# Antibody variants against a Neisseriaceae cupin domain protein

The surface this antibody Fv covers is a patch of strands and loops on a cupin domain protein from Neisseriaceae, where charged side chains lie among prolines and other nonpolar residues. Every structure and binding outcome here comes from computational prediction, not measurement.

Target sequence: MKNIKIQLFAILISLSAAAAPAAETAQGTGKVFEGENYTVIRETLPKGKEIPRHNHPGHTLLVTQTKGRSVFLFDGGKRQELRPGSVLKADGSEYVAIKITADSEFVIVLVKDGAR

Starting antibody: VH: QVQLVESGGGVVRPGRSLRLSCAASGFTFSSYDMNWVRQAPGKGLEWVAYIRSDRSKKYYRDSVKGRFTISRDDSKNTLYLQMNSLRTEDTAVYYCARLSPMPHPDGINVYSIGVWGLGTTVTVSS VL: DIVMTQSPLSLSVTPGEPASISCRSSQSVQELKDYSELDWYLQKPGHSPQLLIYLASHRASGVPDRFSGSGSGTEYTLKISRVEAEDVGVYYCMQTFYPRYTFGQGTKLEIK

Folding the sequences together gives this model.
Amino acid sequence: MKNIKIQLFAILISLSAAAAPAAETAQGTGKVFEGENYTVIRETLPKGKEIPRHNHPGHTLLVTQTKGRSVFLFDGGKRQELRPGSVLKADGSEYVAIKITADSEFVIVLVKDGAR
Amino acid sequence: QVQLVESGGGVVRPGRSLRLSCAASGFTFSSYDMNWVRQAPGKGLEWVAYIRSDRSKKYYRDSVKGRFTISRDDSKNTLYLQMNSLRTEDTAVYYCARLSPMPHPDGINVYSIGVWGLGTTVTVSS
Amino acid sequence: DIVMTQSPLSLSVTPGEPASISCRSSQSVQELKDYSELDWYLQKPGHSPQLLIYLASHRASGVPDRFSGSGSGTEYTLKISRVEAEDVGVYYCMQTFYPRYTFGQGTKLEIK
């Protein structure tokens, strides 16, 4: 709604009394935001850490690697290496395991799949 | 209580068909991947088929591929195994089996077959 | 498919003595250095199978601590430190590395 670029300055001058949505930031690890249809997790994992095979049924998995290097391992021998700036999208029902190959930081977002 | 109850077994001649059903209760059936596992008389366990919770993936052991079809009806909390072109080597007790989340120190769910049905017997003989 | 081979296929144990069951896979069921995709199941006489051990070494809920699992790569072992009468049955290893799961042949444990 409030995405009109020029209107942001006009709104600051204009007569609107409506409350704007709050912007939030988070520091630290773990579940940093939890909405009705999403969960945002910040993770810091040391080199050599492994996460065994698991999945996230009913969600879409989105992972942004912000530091380090990792390998995401999917069934059938499929692999995805992540580096700083990498964005991974996966169907949450797919099984995944993770190897941390350098001290890593991630932002992980789980989005509930929409019921139509 | 979590429960799986199979039905539809029986005695049939080679080349005939049977449909097994597995009624699930005590859990949200649509959230779980499901399997069929069989055991021939006096023999070991043998995995037969797998279906993902969203039905998008199915796997079969080679010896039944093309003859057996796994399916699920989430509105009825029921898993099915359609068995066509039955052979004497298909004689077994058939178990319905749920992939179940197991505790892990990192707070993720890992999966193993944590819930087994009672089994239903299929006998294929002349 | 991954072939799972158990040894021995039959085991007779004096109550109170240890037992050891081996499981070998035709290829590694371990992609990660600390985790192996291998389960152990027990089928007691007249019952459905039950999970004992997952990820090679983790006991399922309610499993006594006399049961332990170990191994890596292609070689896995289930140990019972002191066999009790209730431990009678057939033990199976199963790889969970790929959804086309495969079991070992089973090891029948009996009391002398």
């Amino acid at each position: 709604m409030k995405n009109i670029k020029i209107q942001l300055f006009a709104i600051l001058i204009s007569l609107s009394a409506a409350a704007a949505p709050a912007a939030e930031t988070a520091q630290g690890t773990g579940k940093v935001f939890e909405g009705e249809n999403y969960t945002v997790i910040r993770e810091t994992l040391p080199k050599g850490k492994e996460i065994p095979r698991h999945n996230h049924p009913g969600h879409t998995l989105l992972v942004t690697q912000t530091k380090g290097r990792s390998v995401f391992l999917f069934d059938g021998g499929k692999r995805q290496e992540l580096r700083p700036g990498s964005v991974l999208k996966a169907d949450g029902s797919e099984y995944v395991a993770i190897k941390i190959t350098a001290d890593s930081e991630f932002v992980i977002v789980l989005v509930k799949d929409g019921a139509r | 209580q979590v429960q799986l109850v199979e039905s539809g077994g029986g005695v049939v001649r080679p080349g005939r068909s049977l449909r097994l059903s597995c009624a699930a209760s005590g859990f949200t059936f649509s959230s779980y991947d499901m399997n069929w596992v069989r055991q021939a008389p006096g023999k070991g366990l043998e995995w037969v088929a797998y279906i993902r919770s969203d039905r998008s993936k199915k796997y079969y052991r080679d010896s039944v591929k093309g003859r057996f079809t796994i399916s699920r009806d989430d509105s009825k909390n029921t898993l099915y195994l359609q068995m066509n072109s039955l052979r004497t080597e298909d004689t077994a007790v058939y178990y319905c089996a749920r992939l179940s989340p197991m505790p892990h120190p990192d707070g993720i769910n890992v999966y193993s077959i944590g819930v087994w049905g009672l089994g239903t017997t299929v006998t294929v003989s002349s | 498919d991954i072939v799972m081979t158990q040894s021995p296929l039959s085991l007779s144990v004096t109550p109170g003595e240890p037992a050891s069951i081996s499981c070998r896979s035709s290829q590694s069921v371990q992609e990660l250095k600390d985790y192996s995709e291998l389960d152990w199941y027990l089928q007691k006489p007249g019952h459905s199978p039950q999970l004992l051990i997952y990820l090679a070494s983790h006991r399922a809920s309610g499993v006594p601590d006399r049961f332990s699992g170990s191994g890596s790569g292609t070689e896995y072992t289930l140990k019972i430190s002191r066999v009790e009468a209730e431990d009678v049955g057939v033990y199976y290893c199963m790889q969970t590395f790929y959804p086309r799961y495969t079991f070992g042949q089973g090891t029948k444990l009996e009391i002398k």

Antibody residues carry H: for the heavy chain or L: for the light chain, and target residues have no prefix. Numbering is sequential along each chain and follows no antibody scheme. Each candidate is made from, and compared with, the baseline, meaning the best design so far.

## L:leucine 32 to arginine

What happens when L:leucine 32, in CDR-L1, changes to arginine?

Predicted affinity falls, and the baseline stands. L:Leu32 rests against Glu50, Pro52 and Lys99, whereas the candidate cannot be placed confidently on the target. Arginine could in principle pair with Glu50, but its length and a positive charge near Lys99 may outweigh that.

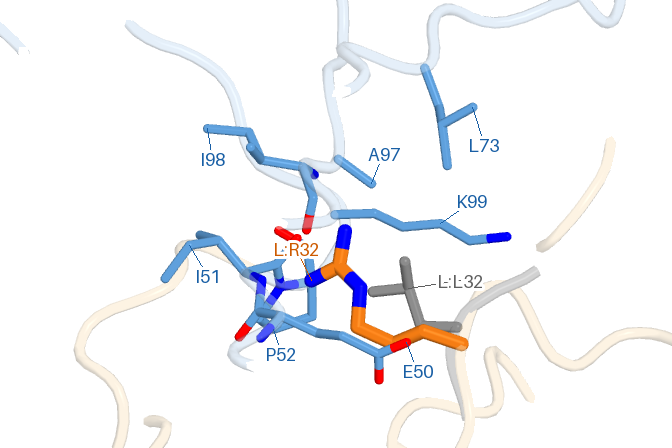
L:leucine 32 (gray) to arginine (orange), overlaid on the earlier pose, with target residues including Glu50, Pro52 and Lys99 in blue. In every panel, a dashed line is a polar contact in that particular model; a bond that most other predictions lack is treated as absent in the text.

## H:leucine 99 to phenylalanine

How does mutating H:leucine 99 to phenylalanine in CDR-H3 turn out?

It lowers predicted affinity, so leucine stays. H:Leu99 only grazes Tyr95, yet the candidate has no reliable binding pose. So faint a contact does not explain the loss; perhaps the ring crowds the antibody's own loops.

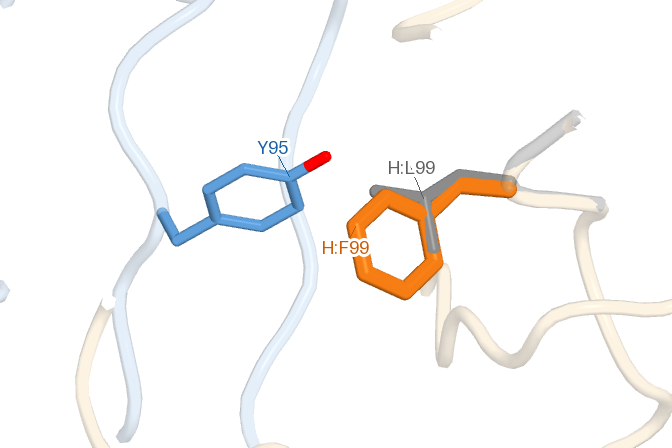
H:leucine 99 to phenylalanine, overlaid on the earlier pose beside Tyr95.

## H:isoleucine 108 to leucine

Does changing H:isoleucine 108 to leucine, also in CDR-H3, matter?

Yes, predicted affinity falls, and the mutation is dropped. H:Ile108 nestles against Ile51, Pro52 and His54, while leucine yields no dependable complex. The two side chains match in size and differ in branching, which suggests that shape matters here.

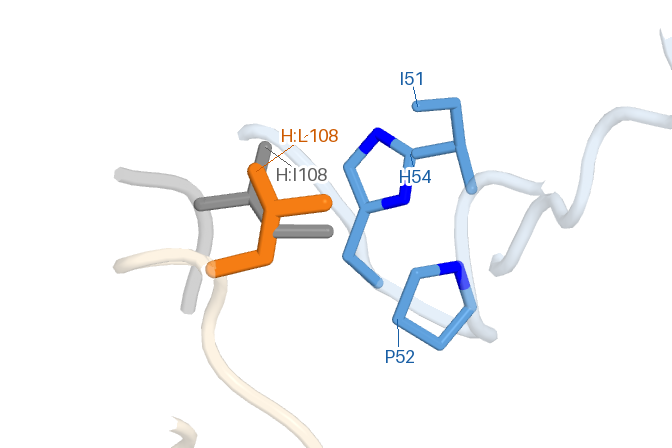
H:isoleucine 108 to leucine, with Ile51, Pro52 and His54.

## L:leucine 32 to histidine

What does the CDR-L1 mutation L:leucine 32 to histidine do?

The candidate loses predicted affinity and is set aside. No trustworthy arrangement replaces leucine's contacts with Glu50, Pro52 and Lys99. A flat, polar ring probably suits the proline and the hydrocarbon stems of those charged residues less well.

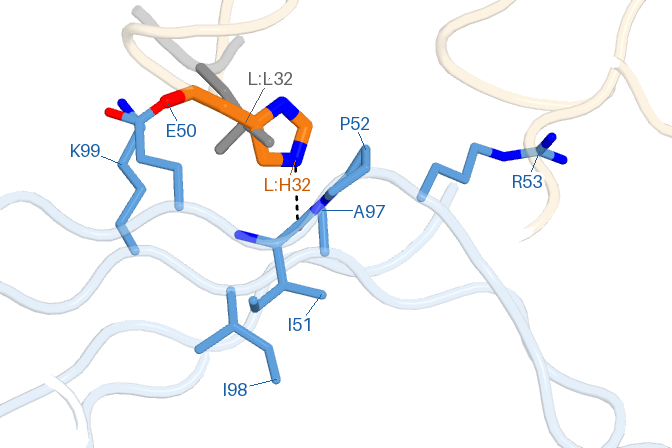
L:leucine 32 to histidine, near Glu50, Pro52, Arg53 and Lys99.

## L:leucine 32 to asparagine

How does a similarly sized polar substitution, L:leucine 32 to asparagine, fare?

Predicted affinity goes down, leaving the baseline as it was. The candidate's position on the target is uncertain. An amide in leucine's place, between Glu50 and Lys99, may shed water without finding hydrogen bonds to compensate.

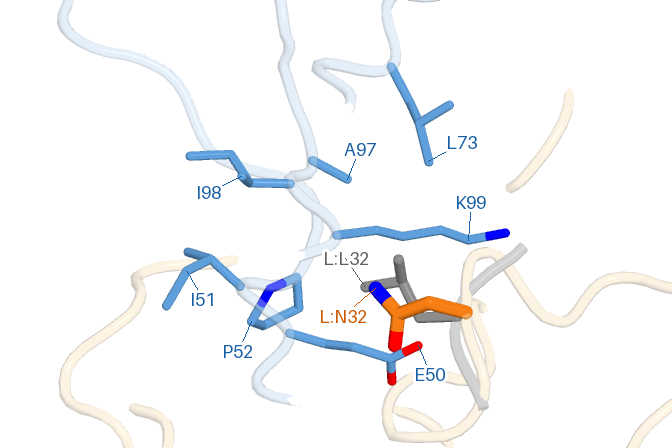
L:leucine 32 to asparagine, overlaid on the earlier pose among Glu50, Pro52 and Lys99.

## L:lysine 33 to proline

What follows from changing L:lysine 33 to proline in CDR-L1?

Predicted affinity falls, so lysine is retained. L:Lys33 touches Glu50, hydrogen bonds to it through the antibody's backbone, and also bonds to the backbone of Gly48. The proline candidate finds no convincing pose. Proline lacks a backbone NH and restricts loop shape, either of which could disrupt the bond to Glu50.

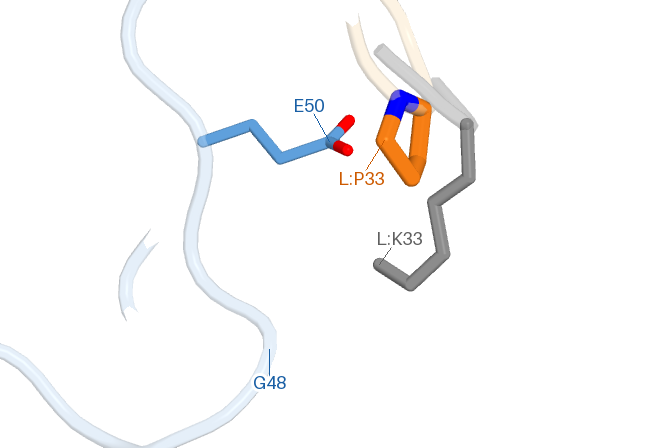
L:lysine 33 to proline, overlaid on the earlier pose with Gly48 and Glu50.

## H:tyrosine 111 to asparagine

What is the effect of mutating H:tyrosine 111 to asparagine in CDR-H3?

Predicted affinity holds about level, and the baseline keeps tyrosine. H:Tyr111 hydrogen bonds to Asn55 and lies against both Asn55 and Tyr95. Asparagine gives up Asn55 but still touches Tyr95 and now hydrogen bonds to it. Elsewhere, H:Asp33 gains packing against Tyr95, while H:His104 and H:Ile108 lose theirs with Pro52. These changes may roughly cancel.

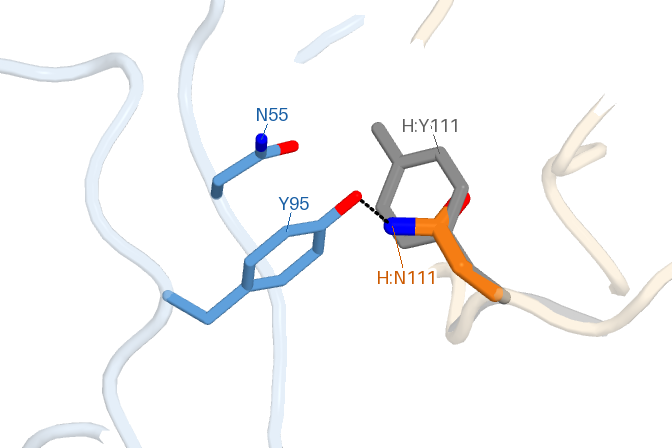
H:tyrosine 111 to asparagine beside Asn55 and Tyr95, with the earlier antibody overlaid on the new pose.

## L:glutamate 31 to leucine

How does the design respond to L:glutamate 31 to leucine in CDR-L1?

Predicted affinity rises sharply, and this candidate becomes the baseline. L:Glu31 touches Leu73, forms salt bridges with Arg79 and Lys99, and makes a backbone hydrogen bond to Lys99. Leucine surrenders those polar links and settles against Leu73 and Ala97. Nearby, L:Leu32 loses contact with Pro52, and L:Lys33 loses its Gly48 bond and its packing with Glu50.

That the gain survives these losses suggests that Leu73 and Ala97 form a patch better suited to a hydrophobic partner. Surface salt bridges often contribute little, because their charges interact well with water anyway.

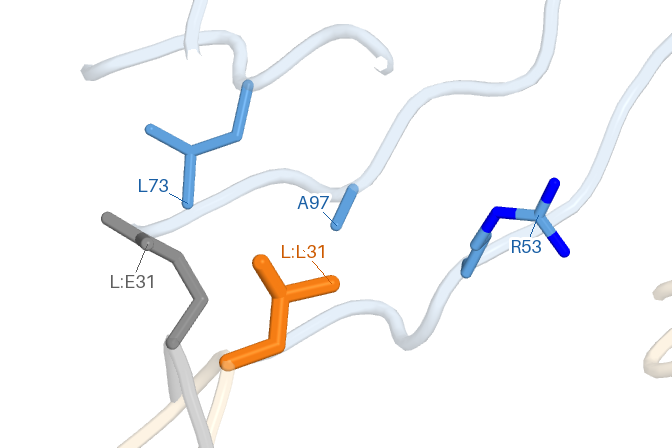
L:glutamate 31 to leucine near Arg53, Leu73 and Ala97, with the earlier antibody overlaid on the new pose.

## L:leucine 32 to tyrosine

With L:Leu31 next door, what comes of changing L:leucine 32 to tyrosine?

Predicted affinity falls steeply, and leucine remains. In this baseline L:Leu32 sits against Glu50 and Lys99; with tyrosine, no credible complex emerges. The rigid aromatic ring is plausibly too bulky for that space.

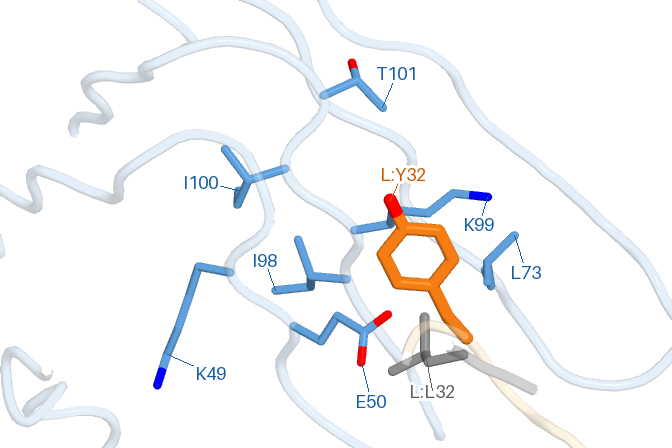
L:leucine 32 to tyrosine, overlaid on the earlier pose near Glu50, Leu73 and Lys99.

## H:aspartate 106 to phenylalanine

Where does mutating H:aspartate 106 to phenylalanine in CDR-H3 lead?

It brings a large fall in predicted affinity and is discarded. The baseline's H:Asp106 forms a salt bridge with Lys49 and touches Ile6, but the candidate's pose is unresolved. Losing the charge pair and adding a bulky nonpolar ring may both contribute.

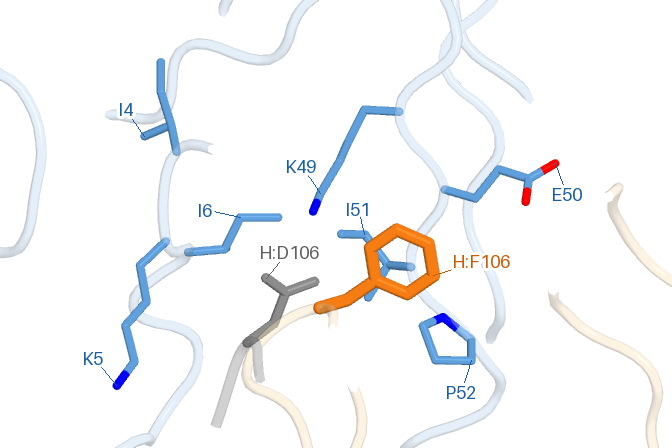
H:aspartate 106 to phenylalanine, overlaid on the earlier pose near Ile6, Lys49 and Ile51.

## L:leucine 32 to valine

What about a smaller hydrophobic residue in CDR-L1, with L:leucine 32 to valine?

Predicted affinity drops far below that of the baseline, which stays in place. The candidate has no well-defined binding mode. Valine is shorter and branches nearer the backbone, so it may fail to reach Glu50 and Lys99 as leucine does.

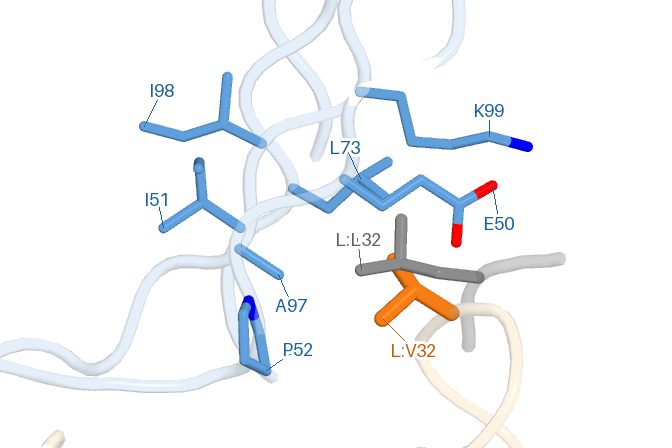
L:leucine 32 to valine, with Glu50, Pro52, Ala97 and Lys99.

## H:aspartate 33 to threonine

How does H:aspartate 33 to threonine, in CDR-H1, compare with the baseline?

Its predicted affinity falls a long way, so aspartate is kept. H:Asp33 hydrogen bonds to Tyr95, and the threonine candidate cannot be positioned reliably. Threonine can also form hydrogen bonds, but its neutral hydroxyl has less reach and is probably a poorer partner for the tyrosine.

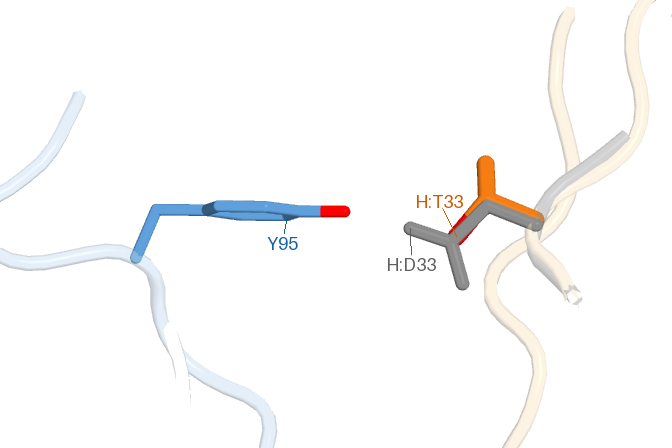
H:aspartate 33 to threonine, overlaid on the earlier pose beside Tyr95.

## H:serine 53 to tyrosine

What does changing H:serine 53 to tyrosine do in CDR-H2?

Predicted affinity rises, and the mutation joins L:Leu31 in the baseline. Serine makes no consistent contact with the target. Tyrosine lies against Pro57 and Ser93 and hydrogen bonds to the backbone of Gly58. The gain likely comes from reaching unused loop surface, where an aromatic ring suits the proline and a hydroxyl can engage the backbone.

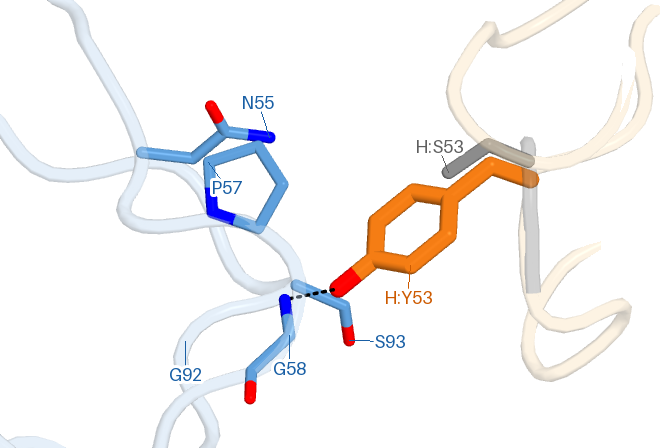
H:serine 53 to tyrosine, with Pro57, Gly58 and Ser93.

## H:aspartate 54 to asparagine

What results from the neighbouring CDR-H2 mutation, H:aspartate 54 to asparagine?

The result is a rise in predicted affinity, and the mutation is carried forward. H:Asp54 hydrogen bonds to Ser93 but holds its negative charge close to Asp91. Asparagine keeps that bond with nearly the same shape and no charge, so relief of repulsion is the likely explanation.

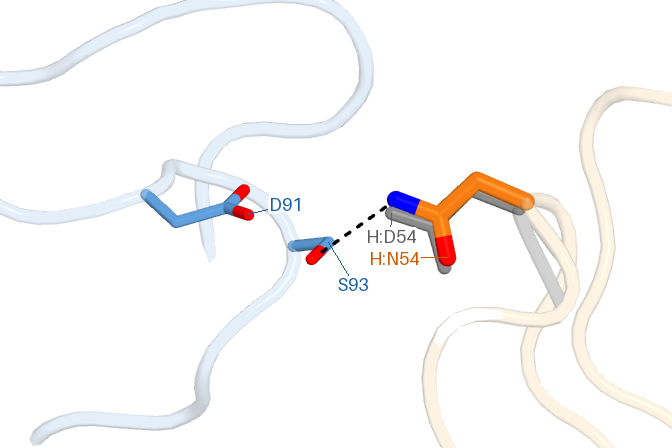
H:aspartate 54 to asparagine, with Asp91 and Ser93.

## H:aspartate 106 to glutamine

How does an acid-to-amide change play out in CDR-H3, with H:aspartate 106 to glutamine?

Predicted affinity falls, and the baseline is unchanged. The salt bridge to Lys49 disappears, and glutamine merely brushes Lys49, Glu50, Ile51 and Pro52. H:Ile108 also loses its packing with Ile51. Together with the phenylalanine result, this suggests that the negative charge is useful here.

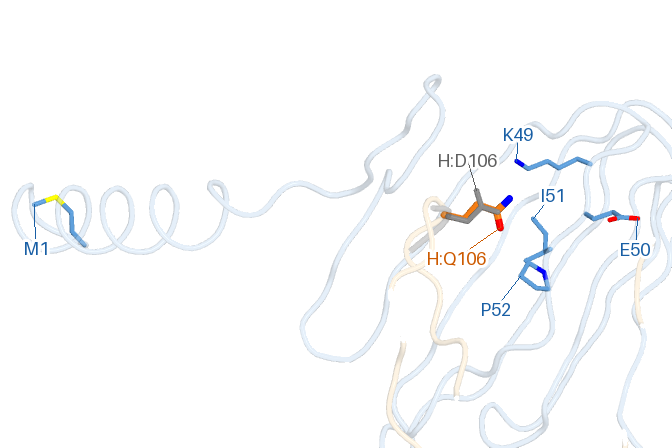
H:aspartate 106 to glutamine, with Lys49, Glu50, Ile51 and Pro52.

## The resulting design

The best design combines L:glutamate 31 to leucine, H:serine 53 to tyrosine and H:aspartate 54 to asparagine. Its predicted affinity is far above that of the start, and its interface is modelled with confidence.

Final antibody: VH: QVQLVESGGGVVRPGRSLRLSCAASGFTFSSYDMNWVRQAPGKGLEWVAYIRYNRSKKYYRDSVKGRFTISRDDSKNTLYLQMNSLRTEDTAVYYCARLSPMPHPDGINVYSIGVWGLGTTVTVSS VL: DIVMTQSPLSLSVTPGEPASISCRSSQSVQLLKDYSELDWYLQKPGHSPQLLIYLASHRASGVPDRFSGSGSGTEYTLKISRVEAEDVGVYYCMQTFYPRYTFGQGTKLEIK

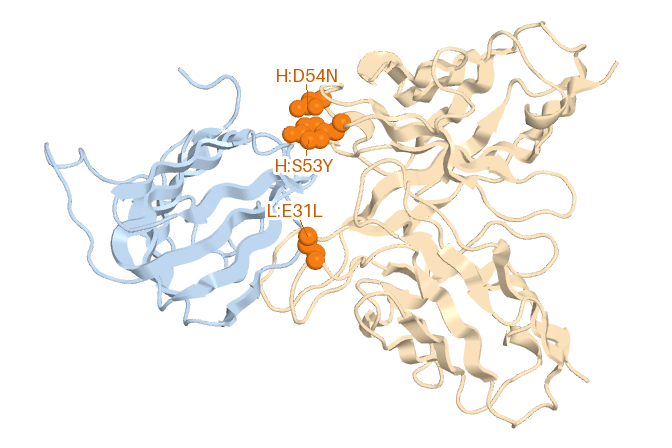
The whole final complex, with the target pale blue, the antibody pale orange and side chains that differ from the start as orange spheres.

## What this target wants from a binder

On the strands, the predictions favor well-fitted hydrophobic side chains: L:Leu31 against Leu73 and Ala97, and L:Leu32 against Glu50, Ala97 and Lys99. Backbone hydrogen bonds from L:Lys33 and L:Asp34 to Glu50 accompany this packing. In CDR-H3, they favor isoleucine's shape at H:108, over Ile51, Pro52 and His54, and an acid at H:106, facing Lys49.

On the loops, they favor H:Asp33 bonding to Tyr95, H:Tyr53 reaching Pro57 and Gly58, and neutral H:Asn54 bonding to Ser93. H:111 accepts tyrosine or asparagine about equally. H:Arg52 and H:Lys57 pair with Glu94 in the model, though no candidate tests them.

The predictions argue against an acid at L:31 or near Asp91, proline at L:33, phenylalanine at H:99, and removing the acid from H:33 or H:106. At L:32, they prefer leucine to every charged, polar, aromatic or shorter replacement tried.